The target was a bacterial nucleotidyltransferase.

Target sequence: MNTKIRWQQRLANFSKALRQLENAVNLSKERPLSDLEEQGLIQAFEFTHELAWNVLKDYFAFQGNPDITGSRDASREAFRKGLIRDGDGWMEMIKSRNQSSHTYNQEIADGIADKITNSYFSLFLDLENKMNQLKDGG

Starting minibinder: DELQRLRLRPKRALRRLRRALDGSDDDDDDDDDGAIDETVDEYISAAREFFSLSAAAEAAAASSSSR

Here is the predicted structure of the unmutated complex.
């Protein structure tokens, strides 16, 4: 009705962030990103990932599991329940997110940007599709 | 310069998002959802502005070098 379910509110937020990440990914396919644009791409990834695992956290709380406490827990449970198929890819995202916040190095940033473009973006699209199916009664 | 300063706005938005999401762990209040929505909208606006300005700068640089 008008009472939005919390995980569905997070899903709407996640989709907004994912569209911004998509714009940055599409730009990188048209031309090489500058170093500053690459940092913007990584920031978009970080923001999107934060929302993504909170969609999962809120979904599991809605299903009766309030014990998800972090992105690793959320990813493991999502894989176990079949919400994501690439558990290793989701763990790699956590590693990349931690690298981007603890150490700045252009070679590390370039590597993370490549993984965002070639792998992580598609993982987010898969999650969006799955969670939209669940929202729509799928 | 301006592009560098605009880059910092999304980083601050991420910190605010994490705080708002941590506060939303309490089930006794819906006010945190409003803060999360606002923070997401602020991030989207800041990120769009950053990439729009960067694209314009890249186009200007390419145009000046092509002729």
């Amino acid at each position: 009705m008008n009472t939005k379910i919390r995980w569905q509110q997070r899903l709407a937020n996640f989709s907004k962030a994912l569209r911004q990440l998509e714009n940055a990914v599409n730009l990188s396919k048209e031309r090489p990103l500058s170093d500053l644009e690459e940092q913007g791409l990584i920031q978009a990834f970080e923001f999107t990932h934060e929302l993504a695992w909170n969609v999962l956290k809120d979904y599991f709380a809605f299903q009766g599991n309030p014990d998800i406490t972090g992105s690793r827990d959320a990813s493991r449970e999502a894989f176990r329940k079949g919400l994501i198929r690439d558990g290793d890819g989701w763990m790699e995202m956590i590693k990349s997110r931690n690298q981007s916040s603890h150490t700045y190095n252009q070679e590390i940033a370039d590597g993370i940007a490549d993984k965002i473009t070639n792998s992580y973006f598609s993982l987010f699209l898969d999650l969006e599709n799955k969670m939209n199916q669940l929202k729509d009664g799928g | 310069d301006e592009l560098q300063r605009l880059r910092l706005r999304p980083k601050r938005a991420l910190r605010r998002l994490r705080r708002a999401l941590d506060g939303s762990d309490d089930d006794d209040d819906d006010d945190d959802d409003g803060a999360i929505d606002e923070t997401v909208d602020e991030y989207i606006s800041a990120a769009r502005e950053f990439f729009s300005l960067s694209a314009a700068a890249e186009a200007a640089a390419a145009s000046s070098s092509s002729r």

All structures and effects on binding described here came from a prediction model, not from bench measurements.

For A13L+E58Y, the computed result was tighter binding. The binder's A13 had only grazed target F47, whereas leucine reached far enough to pack against the ring. Y58 kept the contact with target R31 and removed a negative charge near target E37. Better burial or less repulsion could have explained the gain, and both mutations went into the working design.

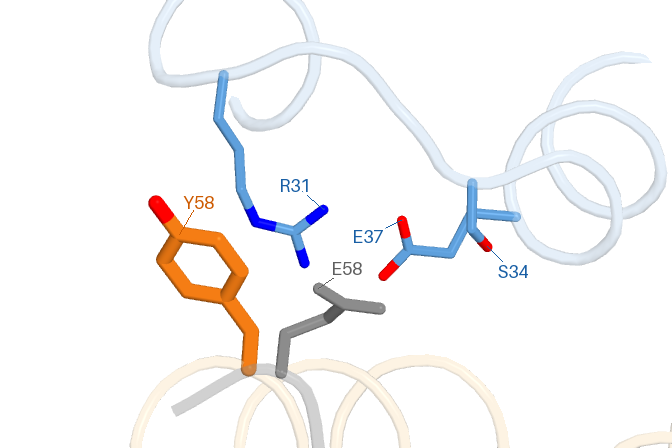
E58Y near target R31, S34 and E37, with the old side chain gray, the new one orange and target residues blue. Only one of the repeated predictions is pictured each time, with dashes for its possible hydrogen bonds; some don't hold up in repeat predictions, and the text doesn't count them.

Against the working design, P10Y+L14V lowered predicted affinity. In the binder's first helix, Y10 kept proline's contact with target Q43 and added G40, but the shorter V14 lost target E46 while holding F47. Poorer filling at position 14 may have outweighed the added contact. Neither mutation was kept.

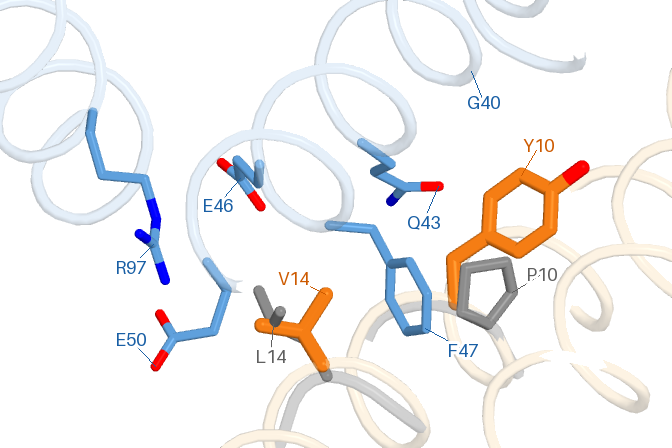
P10Y+L14V beside target G40, Q43, E46 and F47.

R18Y+F51M+A55Y sent predicted binding sharply downward. Y18 gave up the salt bridge to target E50. In the second helix, F51 had lain against target A24, L27, E37 and G40, and methionine retained only L27, which Y55 also touched. Losing the charge pair, the well-seated ring or both probably did the damage.

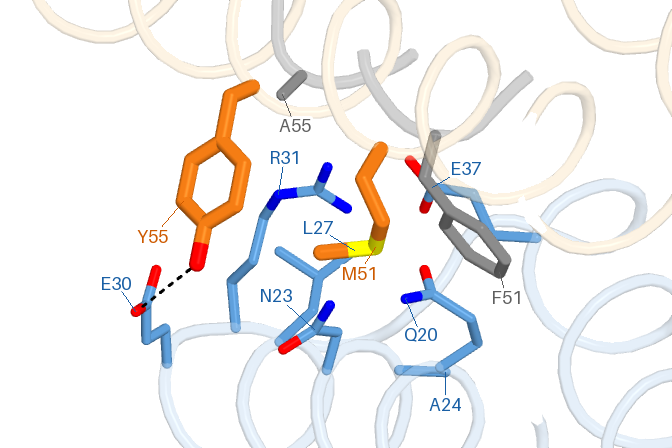
F51M+A55Y near target A24, L27, R31 and E37.

In silico, the affinity of R18E+Y43F+A47S was on par with the working design. E18 formed a salt bridge with target R97 but sat near the like-charged E50, reversing arginine's situation. F43 stayed on target A44 and F47 while trading Q20 for Q43, and S47 hydrogen-bonded to target Q20. None was carried forward.

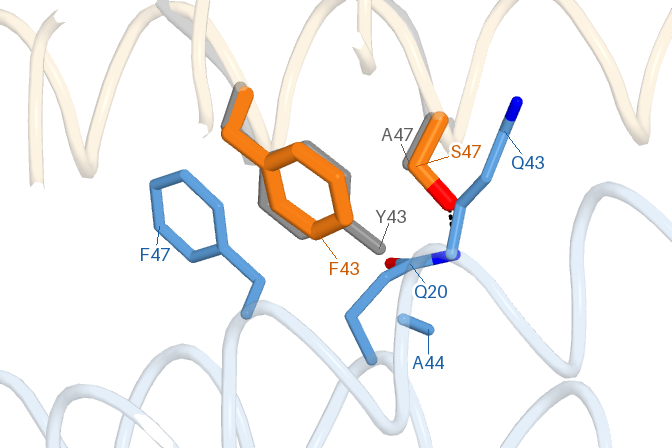
Y43F+A47S with target Q20, Q43, A44 and F47.

The prediction classed L14R+T39A+R48I as affinity-reducing. R14 preserved packing with target E46 and F47 and added a salt bridge to E46. Binder position 39 still only skimmed target F47, and I48 settled against target Q20 as the binder's Y43 left it. The contacts offered no clear explanation, though partly burying a charge beside an aromatic ring may have been costly.

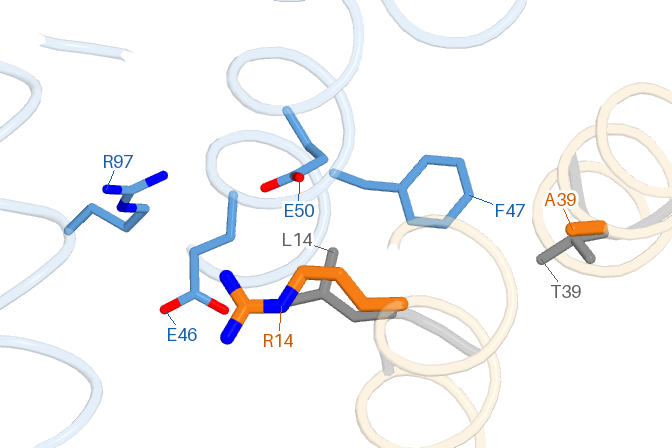
L14R+T39A beside target E46, F47 and E50.

Weaker binding was computed for L14V+I36V. V36 met target R10 just as isoleucine had, while V14 hardly reached target E46 and F47, where leucine had packed. Together with the earlier L14V mutant, this suggested that valine was too short here, although it was never tried alone.

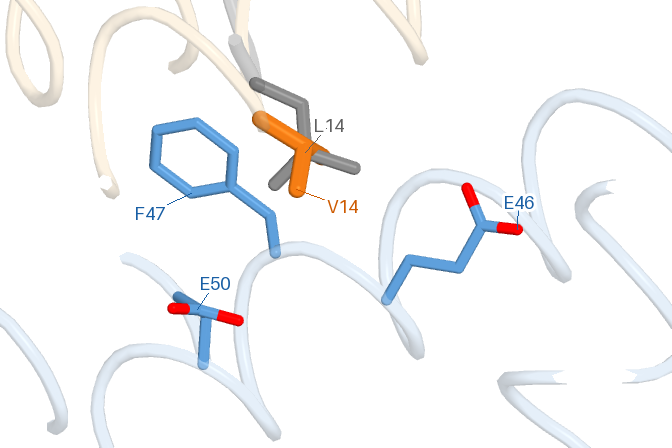
L14V facing target E46, F47 and E50.

Relative to the working design, L21P+D33L+F51V cut predicted affinity drastically. The binder could not be placed reliably, so its new contacts were unknown. Beforehand, L21 had rested on target N54, D33 had paired with target R10, and F51 had covered the patch around target A24 and G40. Proline could also have disrupted the first helix.

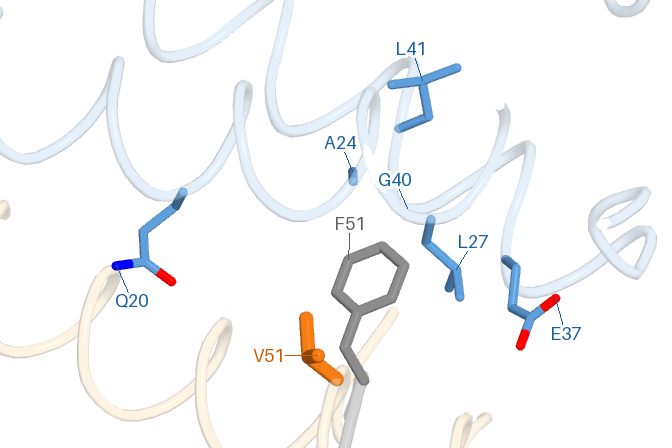
F51V with target A24, L27, E37 and G40.

D25F+D29S moved predicted binding in neither direction. Neither aspartate had a stable partner in the working design at that stage. F25 leaned on target K57 and S29 hydrogen-bonded to target R6, but these contacts at the end of the interface apparently added little, and the aspartates stayed.

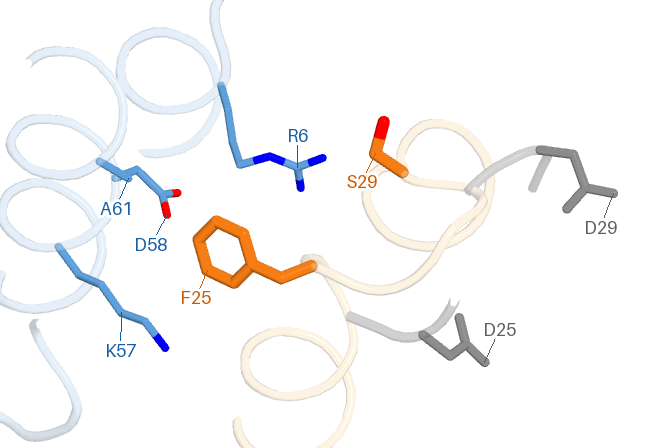
D25F+D29S near target R6 and K57, with the old binder superimposed on the new pose.

The modelled affinity of L13Q+R48I+F50V declined relative to the working design. Polar Q13 largely lost leucine's packing against target F47. V50 held target L36 but lost E37, and the binder's S54 no longer hydrogen-bonded to that glutamate. Position 48 remained marginal at target Q20, so the losses at 13 and 50 seemed the likelier causes.

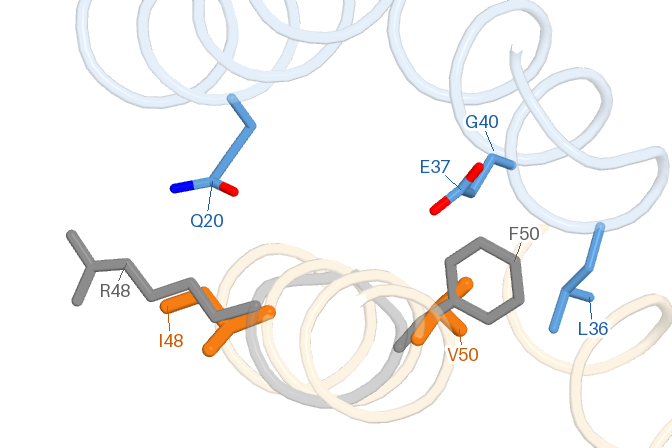
F50V+R48I near target Q20, L36, E37 and G40.

R18E+R48K came out as affinity-neutral in the prediction. E18 again swapped a salt bridge with target E50 for one with R97, and K48 made fuller contact with target Q20. With opposite target charges flanking position 18, either sign probably bought one attraction and one repulsion. The working design was unchanged.

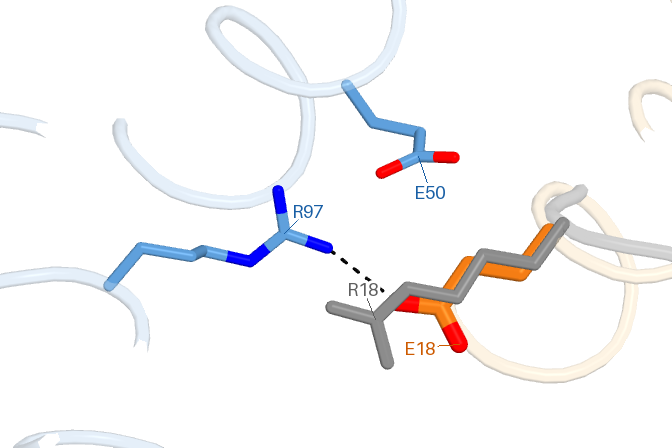
R18E with target E50 and R97.

The calculation for R7L+P10I+Y43F gave tighter binding. L7 lost arginine's hydrogen bonds to target Q39 and Q43 but still packed against Q39. I10 kept the contact with target Q43, and removing proline may have steadied the helix. F43 added target A17 to Q20, A44 and F47, while the binder's T39 and V40 closed onto target F47. No single mutation could be credited, and all three joined the working design.

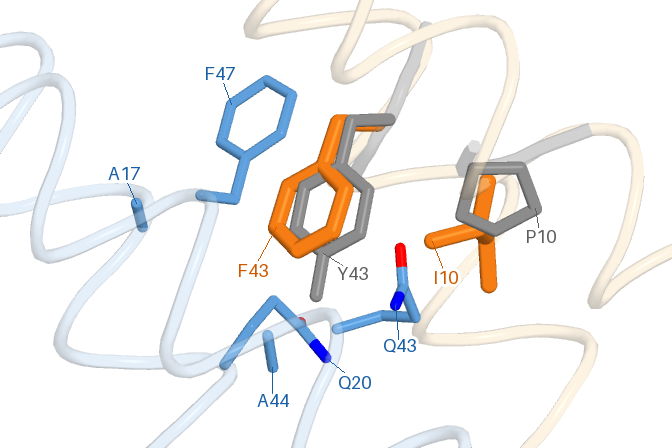
Y43F+P10I among target A17, Q20, Q43, A44 and F47.

With this updated working design as the baseline, F43Y+F51W+Y58F left predicted affinity level. The larger W51 added target L27 and L41, but Y43 lost target A44, and the binder's T39 and V40 slipped off target F47. F58 met target R31 as tyrosine had. Gains and losses may have cancelled, and the mutant was set aside.

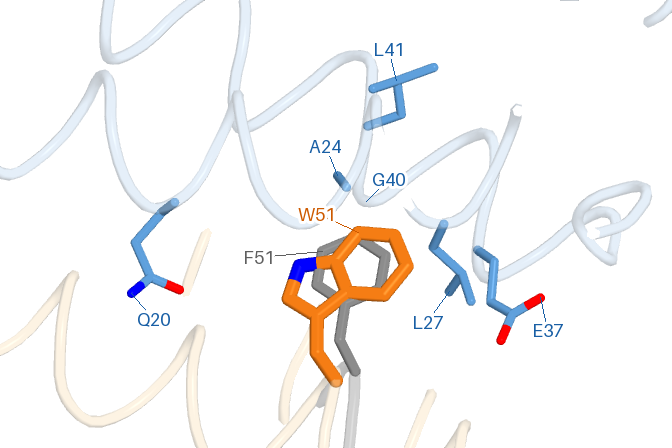
F51W among target A24, L27, E37, G40 and L41.

For L17F+F43L+F51Y, the direction of predicted binding was steeply down. F17 retained target F47, E50 and L51, and Y51 even added hydrogen bonds to the target backbone at E37 and L41. L43, however, held only target F47, abandoning A17, Q20 and A44. That was the most visible loss, though crowding by either enlarged side chain could also have contributed.

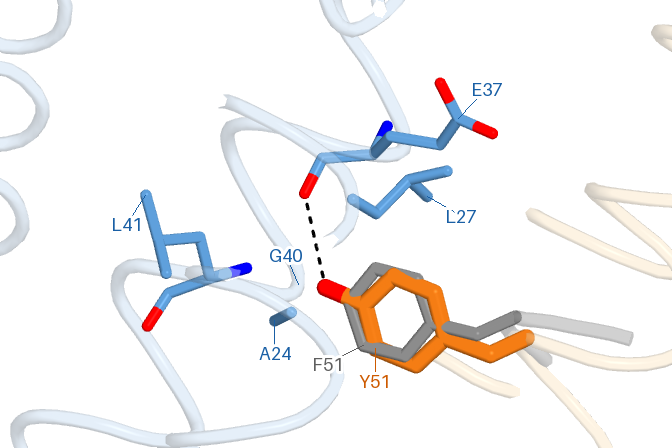
F51Y beside target A24, L27, E37, G40 and L41.

In silico, L17M+F50L+Y58W bound less tightly than the working design. M17 kept leucine's target partners, F47, E50 and L51, and W58 stayed on target R31. F50 had spanned target L36, E37 and G40, whereas leucine merely brushed G40. As with F50V, a smaller aliphatic side chain seemed unable to cover what the ring had.

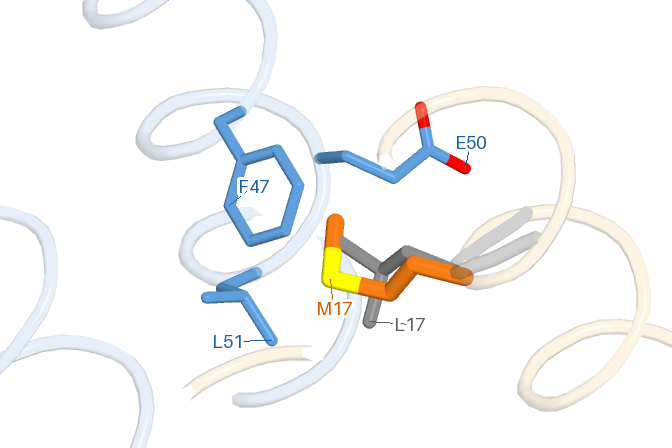
L17M facing target F47, E50 and L51.

L17V+I36S was predicted to be strongly affinity-reducing. V17 kept target F47 and E50 but fell short of L51. S36 lost isoleucine's light touch on target R10 and N13, and the salt bridge from binder D33 to target R10 disappeared. Both mutations removed hydrophobic bulk, which may have loosened the helix pair as well as the interface.

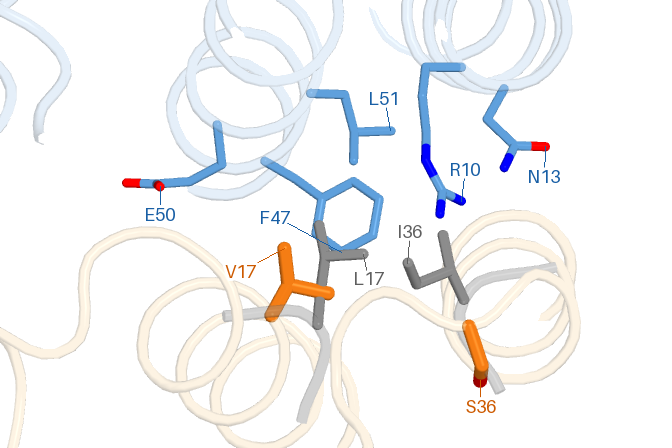
L17V+I36S with target R10, N13, F47, E50 and L51.

Computed binding was essentially unaltered by S45A+R48K. Binder position 45 had no lasting target contact as either serine or alanine. K48 again packed against target Q20, which arginine had only grazed, with no evident benefit. Neither was adopted.

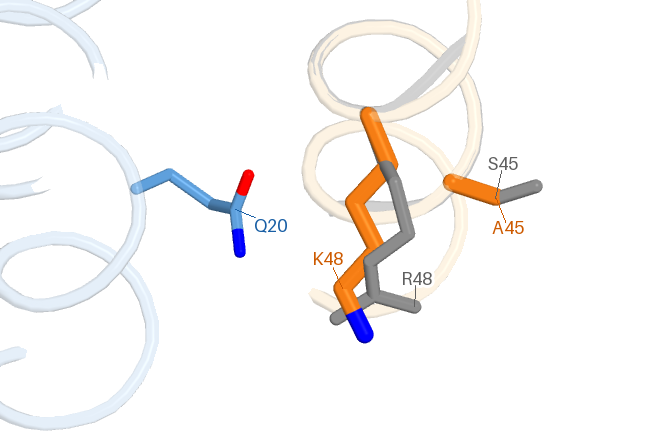
R48K+S45A shown with target Q20.

Compared with the working design, L3I+L14F+F43R held predicted affinity at baseline. I3 gained packing with target L36, and F14 added target E50 to E46 and F47. R43 lost some of the ring's packing but stayed on target F47 and hydrogen-bonded to target Q20 and the Q43 backbone. Those bonds or the other mutations may have compensated. The mutant was not taken forward.

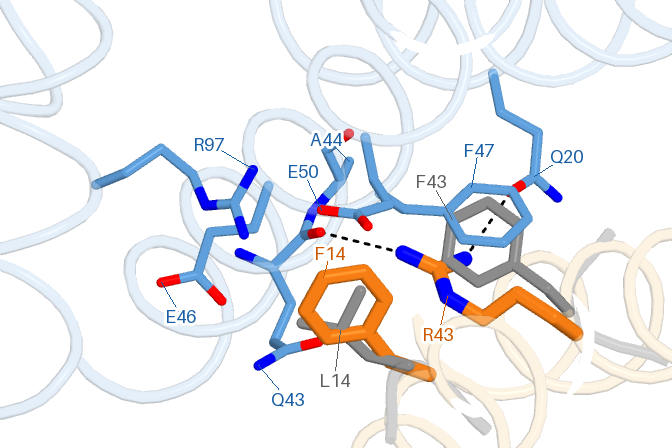
F43R+L14F near target Q20, Q43, E46, F47 and E50.

S24V+D25N+R48A shifted predicted binding neither up nor down. V24 packed against target R6, which serine had scarcely reached. D25 by then formed a salt bridge with target K57, and asparagine replaced it with a hydrogen bond. A48 made a backbone hydrogen bond with target Q20. These peripheral positions appeared tolerant, and the working design stood.

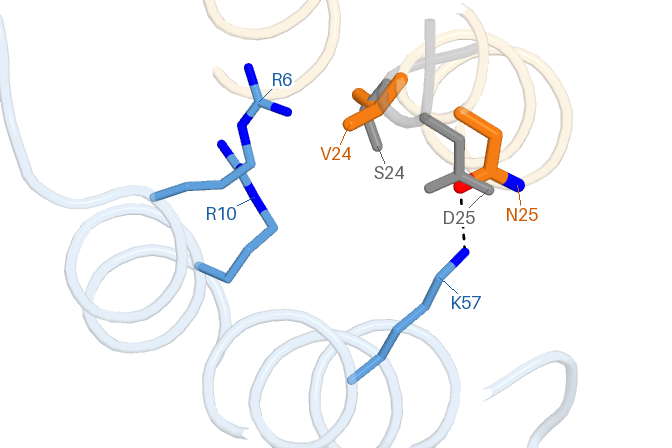
S24V+D25N near target R6, R10 and K57.

The best design overall was the starting sequence with R7L+P10I+A13L+Y43F+E58Y. It was predicted to bind far better than the start, with a confidently modelled interface.

Final sequence: DELQRLLLRIKRLLRRLRRALDGSDDDDDDDDDGAIDETVDEFISAAREFFSLSAAAYAAAASSSSR

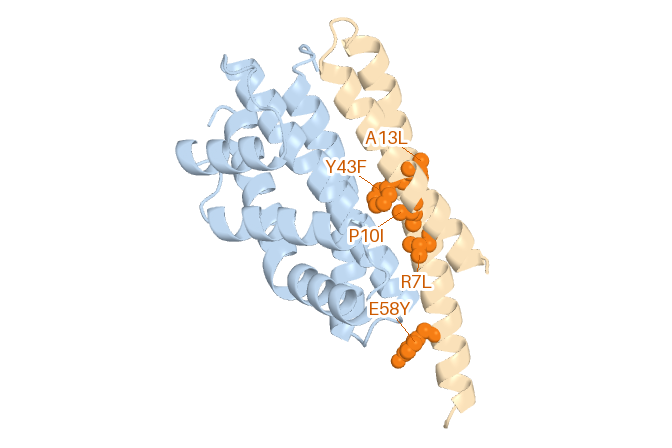
The whole final complex, with the target pale blue, the binder pale orange and side chains that differ from the start as orange spheres.

Overall, the predictions favored a hydrophobic cluster around target F47, built from binder leucines at 13, 14 and 17 together with T39, V40 and F43. They also favored aromatic rings at binder positions 50 and 51, covering target A24, L36, E37 and G40, where the small alanine and glycine probably left room for them. The best design had aliphatic residues at 7 and 10 against target Q39 and Q43, and an uncharged aromatic at 58 against target R31. Its aspartates at 25, 29, 33 and 41 paired with target K57, R6, R10 and K16, although the first two appeared replaceable.

The predictions argued against valine at binder positions 14 or 17, arginine at 14, polar residues at 13 or 36, leucine at 43, proline at 21, and loss of either ring at 50 or 51. Each warning was an inference from mutants carrying several changes. Reversing the charge at 18 or adding peripheral contacts at 24, 25 and 48 brought no predicted gain.